# Designing a minibinder for a Streptomyces barnase inhibitor

The target is a barnase inhibitor from an unclassified Streptomyces.

Target sequence: MTGATPEPGPHTATLHLDGVSDRAGFLDRCATDLGLPDWFGRNWDALADCLIDLSWWGEPTGYVLRVRGWAAFRKAAPEAAETAAAVLEDALAYWADSDTPLTVVYDPAD

Starting binder: SPERLREMERRIERQLEMKERRLRRPARDAGLTEEELFENFAARVRYLFREYGADPRLADAYLARYREILRRYLQ

Co-folded model of the target and the binder:
């Protein structure tokens, strides 16, 4: 193939966790990297609500969320990482039955 | 339109289902009170009703349902 990239049907966003060492830092990176709406309250409940909305990303064929730097974040803030993983798993479950599934990929940082 | 209103209601119902599932697990927001959790949901529901042009008094039933869910799981 012309080496052509896959058709850009899904929306892809990357959450960068370099230097993030606590809950507040994680939520701030979510706000900036995922373009969360102004009403985002910077708490886990609010993040969960945003992750089952995603309307500000338009009408794609699906969603891809790449999470970079997960291992270092988990080491630095294990309780926050456990909670973040649970929030992301809930969002995956929500979208699994829809026409626009969510995929979350945990990549090494750098 | 009636179709848009049904979609809004379906979305709110699924949100309530997901919120109850989250409450069955250990608390995630140790710094949030019951009232703060309620207001997160209330802000979203009131926004949806406004955007869909629905009677805002009908939102109260959904808000009351969430208040009951919170009391059931946070006591």
């Amino acid at each position: 193939m012309t080496g052509a990239t896959p058709e850009p049907g899904p929306h892809t966003a990357t959450l960068h966790l370099d230097g993030v060492s606590d809950r507040a830092g994680f939520l701030d990176r979510c706000a900036t990297d995922l373009g969360l709406p102004d009403w985002f309250g910077r708490n886990w409940d609010a993040l969960a609500d945003c992750l089952i909305d995603l309307s500000w990303w338009g009408e794609p064929t699906g969603y891809v969320l790449r999470v970079r730097g997960w291992a270092a974040f988990r080491k630095a803030a294990p309780e926050a990482a456990e909670t973040a993983a649970a929030v992301l798993e809930d969002a995956l479950a929500y979208w699994a039955d829809s026409d626009t599934p969510l995929t979350v990929v945990y990549d090494p940082a750098d | 339109s009636p179709e848009r209103l049904r979609e809004m209601e379906r979305r709110i119902e699924r949100q309530l289902e997901m919120k109850e599932r989250r409450l069955r697990r250990p608390a995630r927001d140790a710094g949030l009170t019951e009232e703060e959790l309620f207001e997160n949901f209330a802000a979203r529901v009131r926004y949806l009703f406004r955007e869909y042009g629905a009677d805002p008094r009908l939102a109260d039933a959904y808000l009351a349902r969430y208040r009951e869910i919170l009391r059931r799981y946070l006591q």

All structures and outcomes here are computed predictions, not laboratory measurements.

## The binder's loop and the area around the target's D45

Trial 1. The binder's loop residue D29 hydrogen-bonds to the backbone of the target's W44 and D45 and rests against W44. Does D29M weaken the interaction relative to the parent sequence, meaning the best design so far?

Prediction: No, the interaction is essentially unaffected, and the swap is not kept. Methionine lies against the target's D45 without the hydrogen bonds, and the binder's R28 loses touch with the target's T83 and V87. Removing a negative charge near D45 may offset these losses.

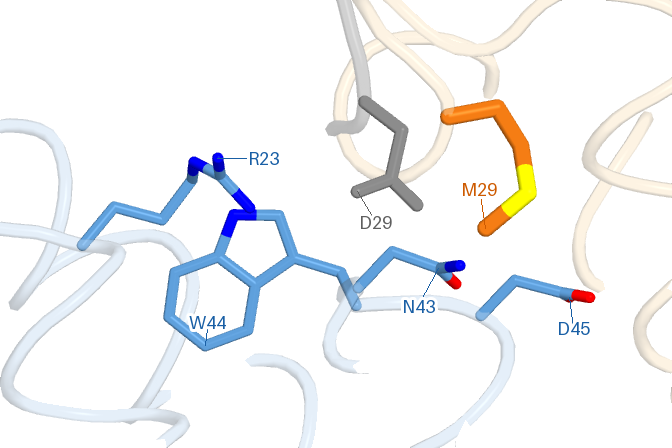
D29M near the target's N43, W44 and D45, with the old side chain gray, the new one orange and target residues blue. Throughout, dashed lines are the polar contacts of just the one model drawn; the description keeps to bonds found in a majority of the models.

Trial 2. The binder's loop residue R28 lies across the target's W44, T83, A86 and V87 and forms a salt bridge with D90. Does R28Q leave binding intact?

Prediction: Yes, essentially untouched, so the parent sequence stays. Glutamine reaches only W44 and T83, which suggests that the salt bridge adds little.

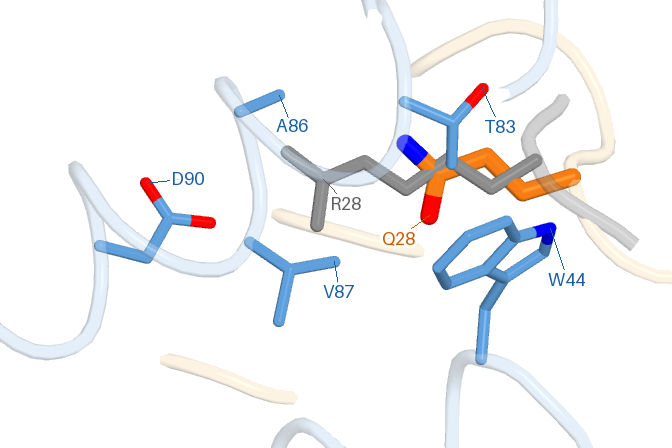
R28Q with the target's W44, T83, A86, V87 and D90.

Trial 3. On the binder's helix 2, N40 hydrogen-bonds to the target's N43 and D45. How would you characterise the binding outcome of N40Y?

Prediction: Impaired binding, and the swap is dropped. The variant cannot be placed reliably on the target. A bulky ring probably cannot reproduce the close polar fit of a short amide.

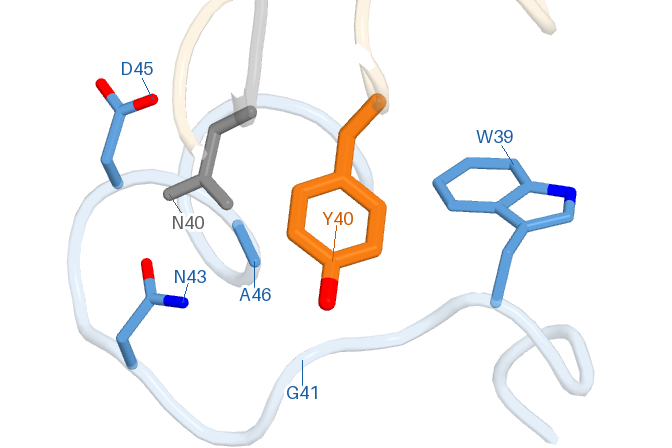
N40Y with the target's W39, G41, N43, D45 and A46.

Trial 4. On the binder's helix 1, K19 forms salt bridges with the target's D45 and D49. Gain, loss or no change from K19Q?

Prediction: Loss, so lysine stays. No dependable binding position emerges. Glutamine is shorter and neutral, and likely leaves these aspartates without a well-placed positive partner.

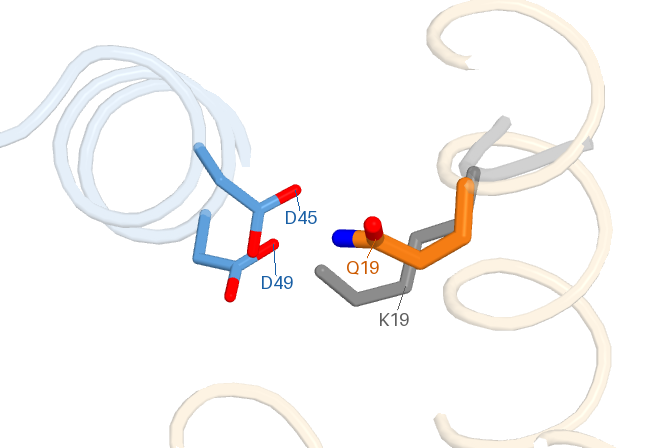
K19Q laid onto the earlier design's pose, beside the target's D45 and D49.

Trial 5. The binder's N40 still hydrogen-bonds to the target's N43 and D45. Does N40K weaken the interaction?

Prediction: Yes, it weakens the interaction greatly, and the swap is rejected. The modelled placement is again uncertain. Although a positive charge might seem to suit D45, the results with lysine and tyrosine suggest that asparagine's size and hydrogen-bond geometry matter more.

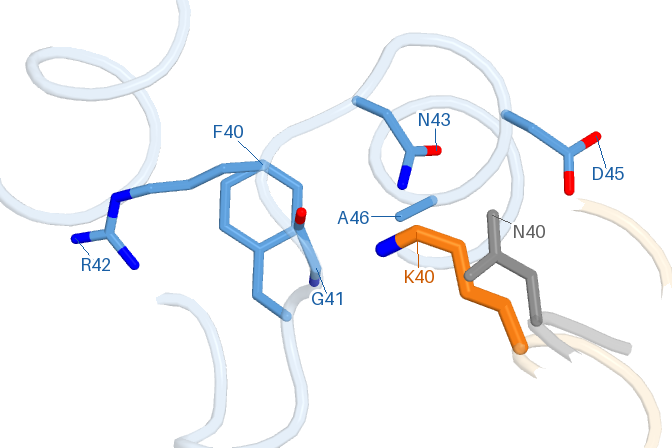
N40K laid onto the earlier design's pose, near the target's G41, N43, D45 and A46.

## Helix 2 and the target's W39

Trial 6. The binder's R44, on helix 2, presses against the target's W39 and D53 and forms a salt bridge with D53. Does R44Y leave binding intact?

Prediction: Yes, and it improves it greatly, so R44Y joins the parent sequence. Tyrosine meets W39 and hydrogen-bonds to D53, while the binder's Q15 gains a hydrogen bond to the backbone of the target's D49. An uncharged, largely nonpolar side chain probably suits the tryptophan surface better and costs less to remove from water.

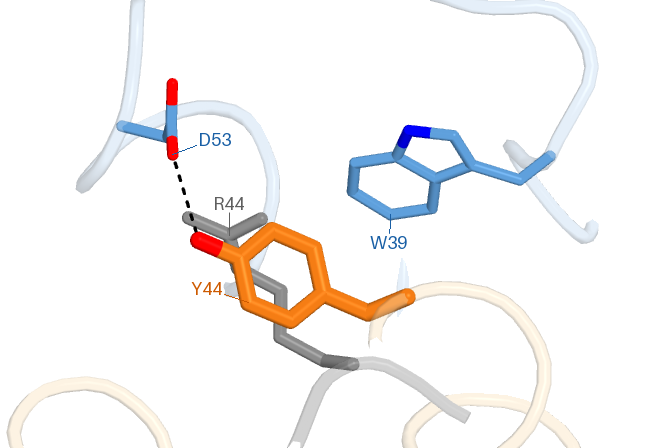
R44Y with the target's W39 and D53.

Trial 7. One helical turn along, the binder's Y47 also rests on the target's W39. How would you characterise the binding outcome of Y47M?

Prediction: Impaired binding, so tyrosine stays. Methionine still touches W39, but the binder's D29 now sits close to the like-charged D45 of the target. That repulsion may contribute, and a flexible chain may cover tryptophan less well here than a flat ring.

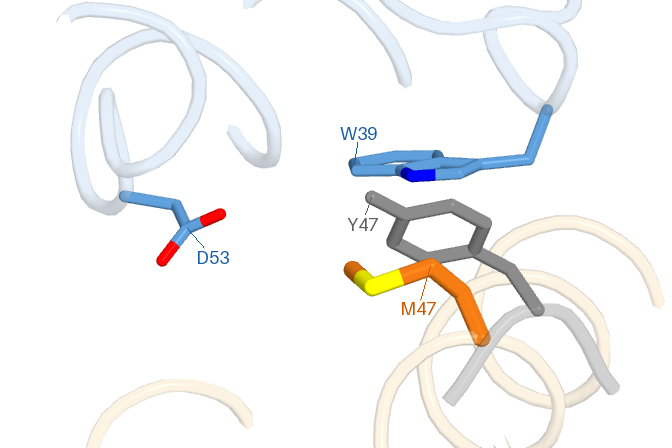
Y47M with the target's W39 and D53.

Trial 8. The binder's A43, also on helix 2, sits against the target's W39. Gain, loss or no change from A43V?

Prediction: No change, and alanine is retained. Valine makes the same contact, so there seems to be room for a little more bulk but no reward for it.

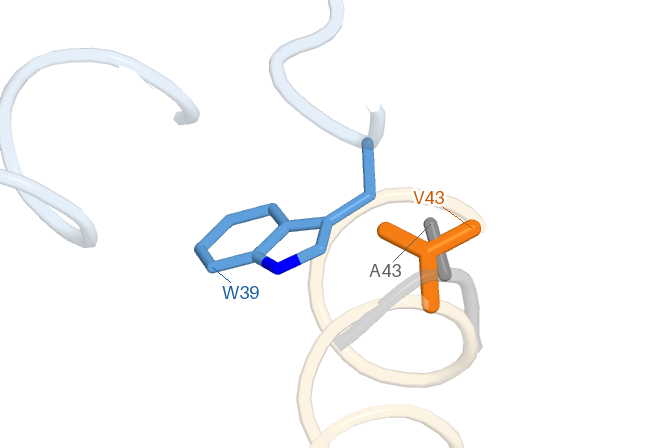
A43V beside the target's W39.

## Helix 1 and the adjoining loop

Trial 9. The binder's K19 pairs with the target's D45 and D49. Does K19R weaken the interaction?

Prediction: Yes, it weakens the interaction, and the swap is dropped. Arginine lies against D49 and keeps that salt bridge, but not the one to D45. The binder's N40 loses its hydrogen bonds to the target's N43 and D45, while the binder's L37 leaves D45 and its D29 sits unfavorably near it. New contacts from the binder's R11 to the target's D53 backbone, and from its R28 to the target's W44, apparently do not compensate. Charge alone seems insufficient without lysine's compact tip.

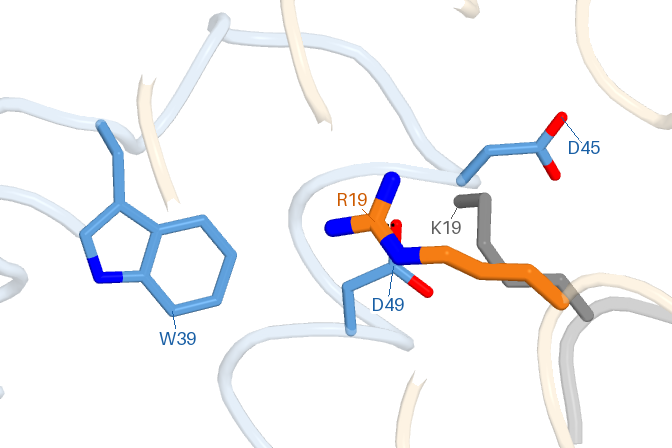
K19R with the target's W39, D45 and D49.

Trial 10. The binder's loop residue R25 forms a salt bridge with the target's D90. Does R25E leave binding intact?

Prediction: Yes, essentially untouched, and the parent sequence stands. Glutamate makes no lasting contact with the target. Since even charge reversal is tolerated, the original pairing is probably peripheral and screened by water.

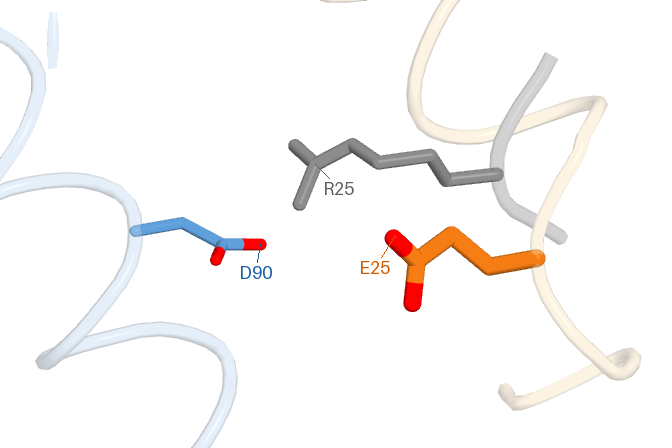
R25E near the target's D90.

Trial 11. On helix 1, the binder's Q15 hydrogen-bonds to the backbone of the target's D49 and touches I52. How would you characterise the binding outcome of Q15M?

Prediction: Improved binding, and Q15M joins R44Y in the parent sequence. Methionine settles against D49 and I52, and the binder's K19 now lies against D49 as well. Nonpolar contact beside isoleucine appears to be worth more than the lost hydrogen bond.

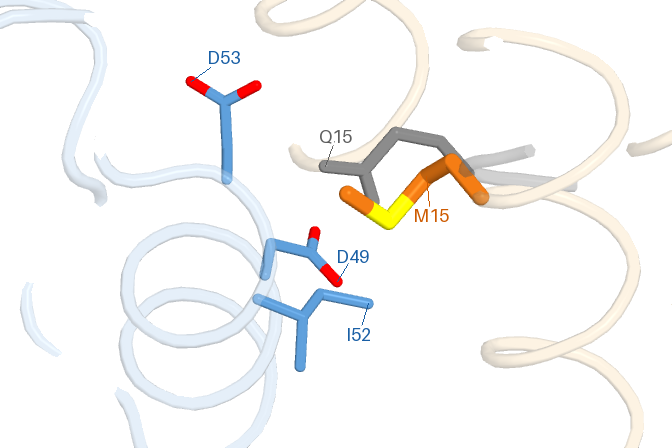
Q15M with the target's D49, I52 and D53.

Trial 12. In the current parent sequence, the binder's R28 covers the target's T83, A86 and V87 and pairs with D90. Gain, loss or no change from R28I?

Prediction: No change, so arginine remains. Isoleucine touches W44, A86, V87 and D90 without a salt bridge. Charged, polar and nonpolar side chains fare alike here, suggesting an undemanding patch.

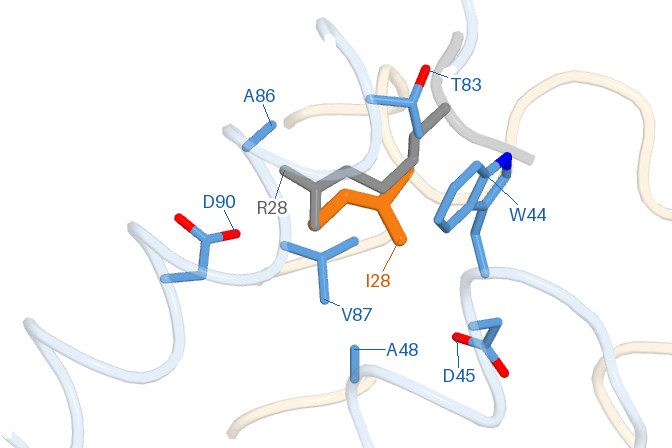
R28I with the target's W44, T83, A86, V87 and D90.

Trial 13. The binder's loop residue A27 has no persistent contact with the target. Does A27I weaken the interaction?

Prediction: No, the interaction is essentially unaffected, and the swap is not kept. Isoleucine reaches the target's V87, but the binder's R28 lets go of the target's T83 and V87, and its R25 loses the salt bridge to D90. The loop seems merely to trade contacts.

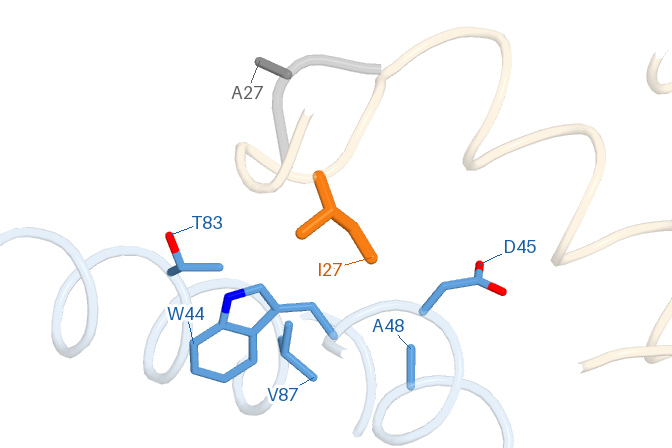
A27I near the target's W44, T83 and V87, with the old binder laid onto the new pose.

## Along both binder helices

Trial 14. On helix 2, the binder's R50 forms a salt bridge with the target's D38. Does R50K leave binding intact?

Prediction: Yes, essentially untouched, and the parent sequence stays. Lysine finds no steady partner on the target, so the link to D38 is probably dispensable.

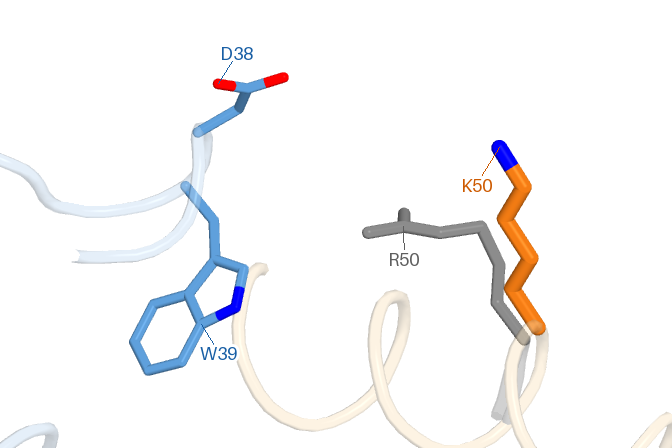
R50K with the target's D38 and W39.

Trial 15. The binder's K19 pairs with the target's D45 and D49 and lies against D49. How would you characterise the binding outcome of K19Y?

Prediction: Severely impaired binding, and the swap is rejected. The variant has no trustworthy modelled position. Tyrosine removes the charge and adds bulk. Together with glutamine and arginine, it suggests that this site needs both lysine's charge and its shape.

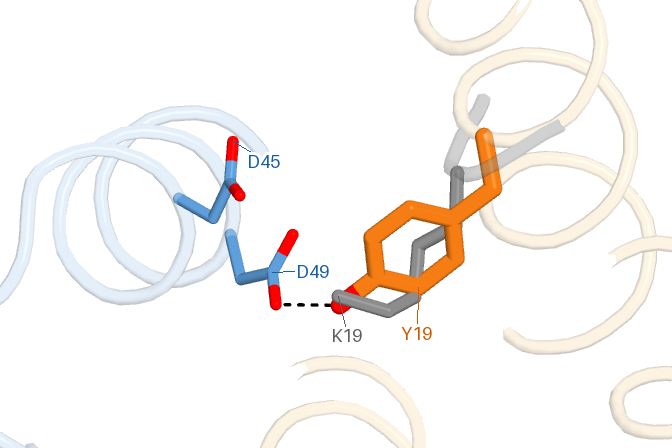
K19Y beside the target's D45 and D49.

Trial 16. The binder's Y44 rests against the target's W39 and D53 and hydrogen-bonds to D53. Gain, loss or no change from Y44M?

Prediction: No change, so tyrosine is retained. Methionine touches the target's W39, D49, C50 and D53. The binder's D29 and Y47 pick up contacts with the target's N43 and W56 respectively, while its R11 loses a hydrogen bond to the target's S55. Tyrosine's advantage over arginine therefore probably comes from uncharged packing, with neither the ring nor the hydroxyl essential.

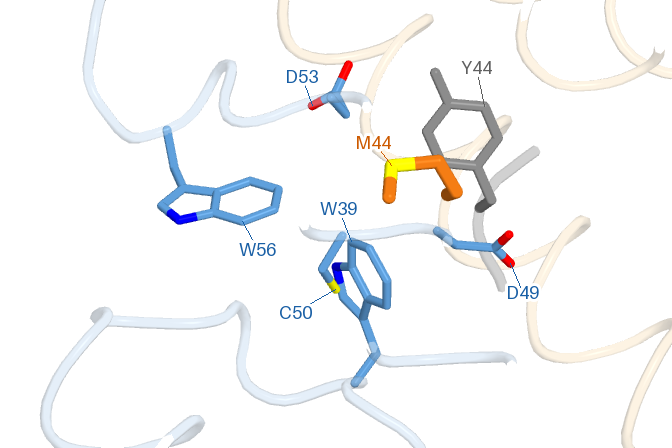
Y44M with the target's W39, D49, C50, D53 and W56.

Trial 17. On helix 1, the binder's R14 leans on the target's Y94. Does R14W weaken the interaction?

Prediction: Yes, it weakens the interaction greatly, and arginine stays. Tryptophan touches the target's I52, D90 and Y94, but the binder's D29 is the only other residue to gain a contact, with the target's N43. The binder's R11, M18 and K19 lose, respectively, a hydrogen bond to the target's S55 and packing against Y94 and D49. The rigid ring may push helix 1 out of its preferred seat.

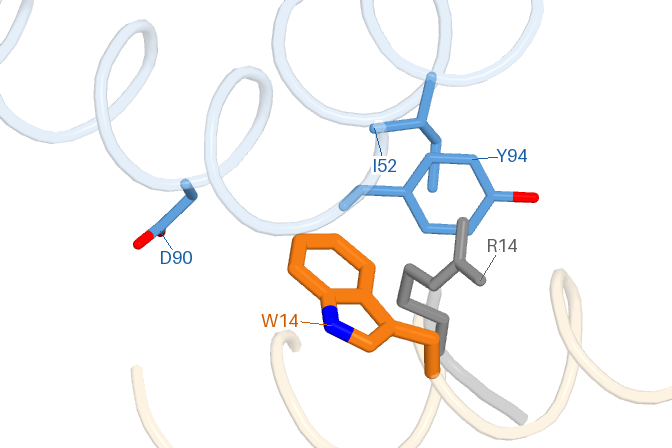
R14W with the target's I52, D90 and Y94, the old binder laid onto the new pose.

Trial 18. The binder's A43 still sits against the target's W39. Does A43Y leave binding intact?

Prediction: No, it impairs binding severely, and the swap is dropped. Tyrosine also touches W39, so the contacts do not explain the loss. Since valine is tolerated, a size limit is plausible.

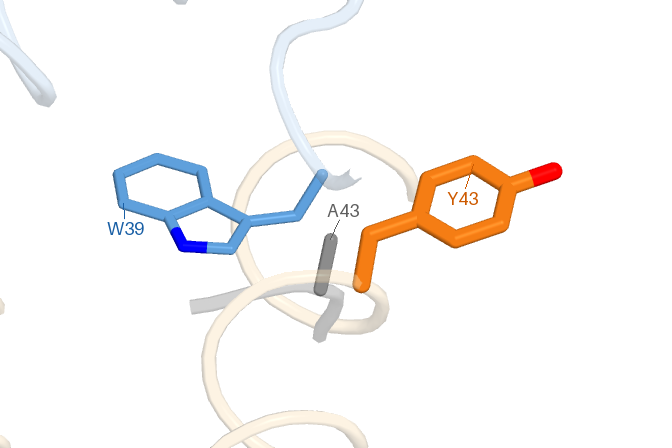
A43Y beside the target's W39.

Trial 19. The binder's E7, early in helix 1, makes no sustained contact with the target. How would you characterise the binding outcome of E7D?

Prediction: Unchanged binding, and the parent sequence stands. Aspartate also stays clear of the target, as might be expected for a conservative swap outside the interface.

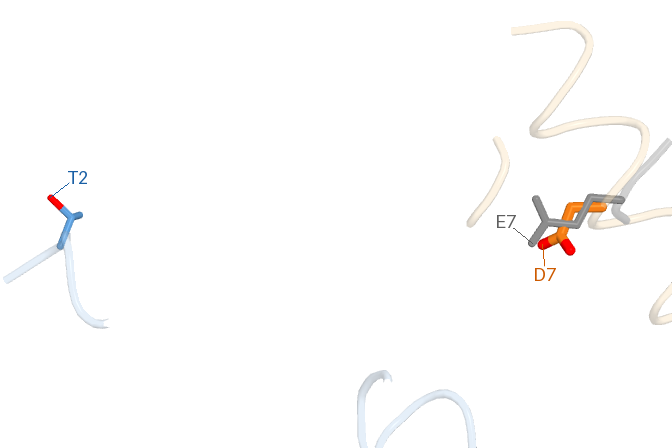
E7D shown with the target's T2.

## The overall best design

The best design carries R44Y and Q15M. Its interface is modelled with confidence, and it is predicted to bind far better than the starting binder.

Final binder: SPERLREMERRIERMLEMKERRLRRPARDAGLTEEELFENFAAYVRYLFREYGADPRLADAYLARYREILRRYLQ

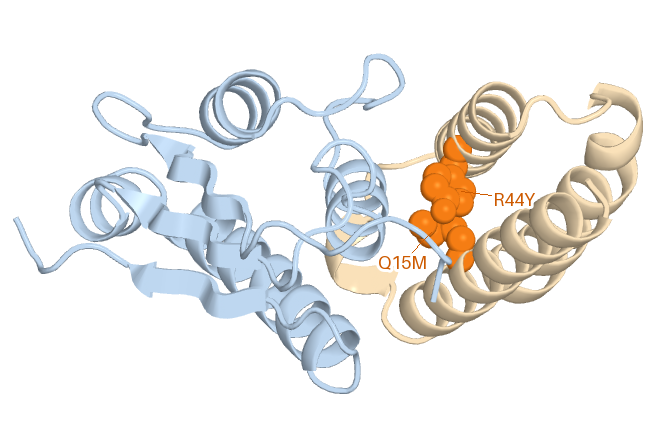
The whole final complex, with the target pale blue, the binder pale orange and the side chains that differ from the start as orange spheres.

## What this target wants from a binder

The predictions favor a precise polar fit around the target's D45, D49 and N43. That means lysine at binder position 19 and asparagine at 40, where every replacement tried lowers predicted binding. The binder's R22 also pairs with these aspartates, though it is untested.

Nearby, the predictions favor uncharged packing: methionine at binder position 15 against the target's I52, and tyrosine or methionine at 44 against the target's W39. That tryptophan also appears best served by tyrosine at binder position 47 and a small residue, alanine or valine, at 43.

The binder's loop positions 25, 27, 28 and 29, along with 7 and 50, tolerate the swaps tried without a predicted gain, and salt bridges to the target's D90 and D38 appear optional. The predictions argue against replacing the binder's K19 even with arginine, putting a long or bulky side chain at 40, or adding large rings at 14 and 43. They favor a side chain that fits without disturbing its neighbors over one that simply touches more of the target.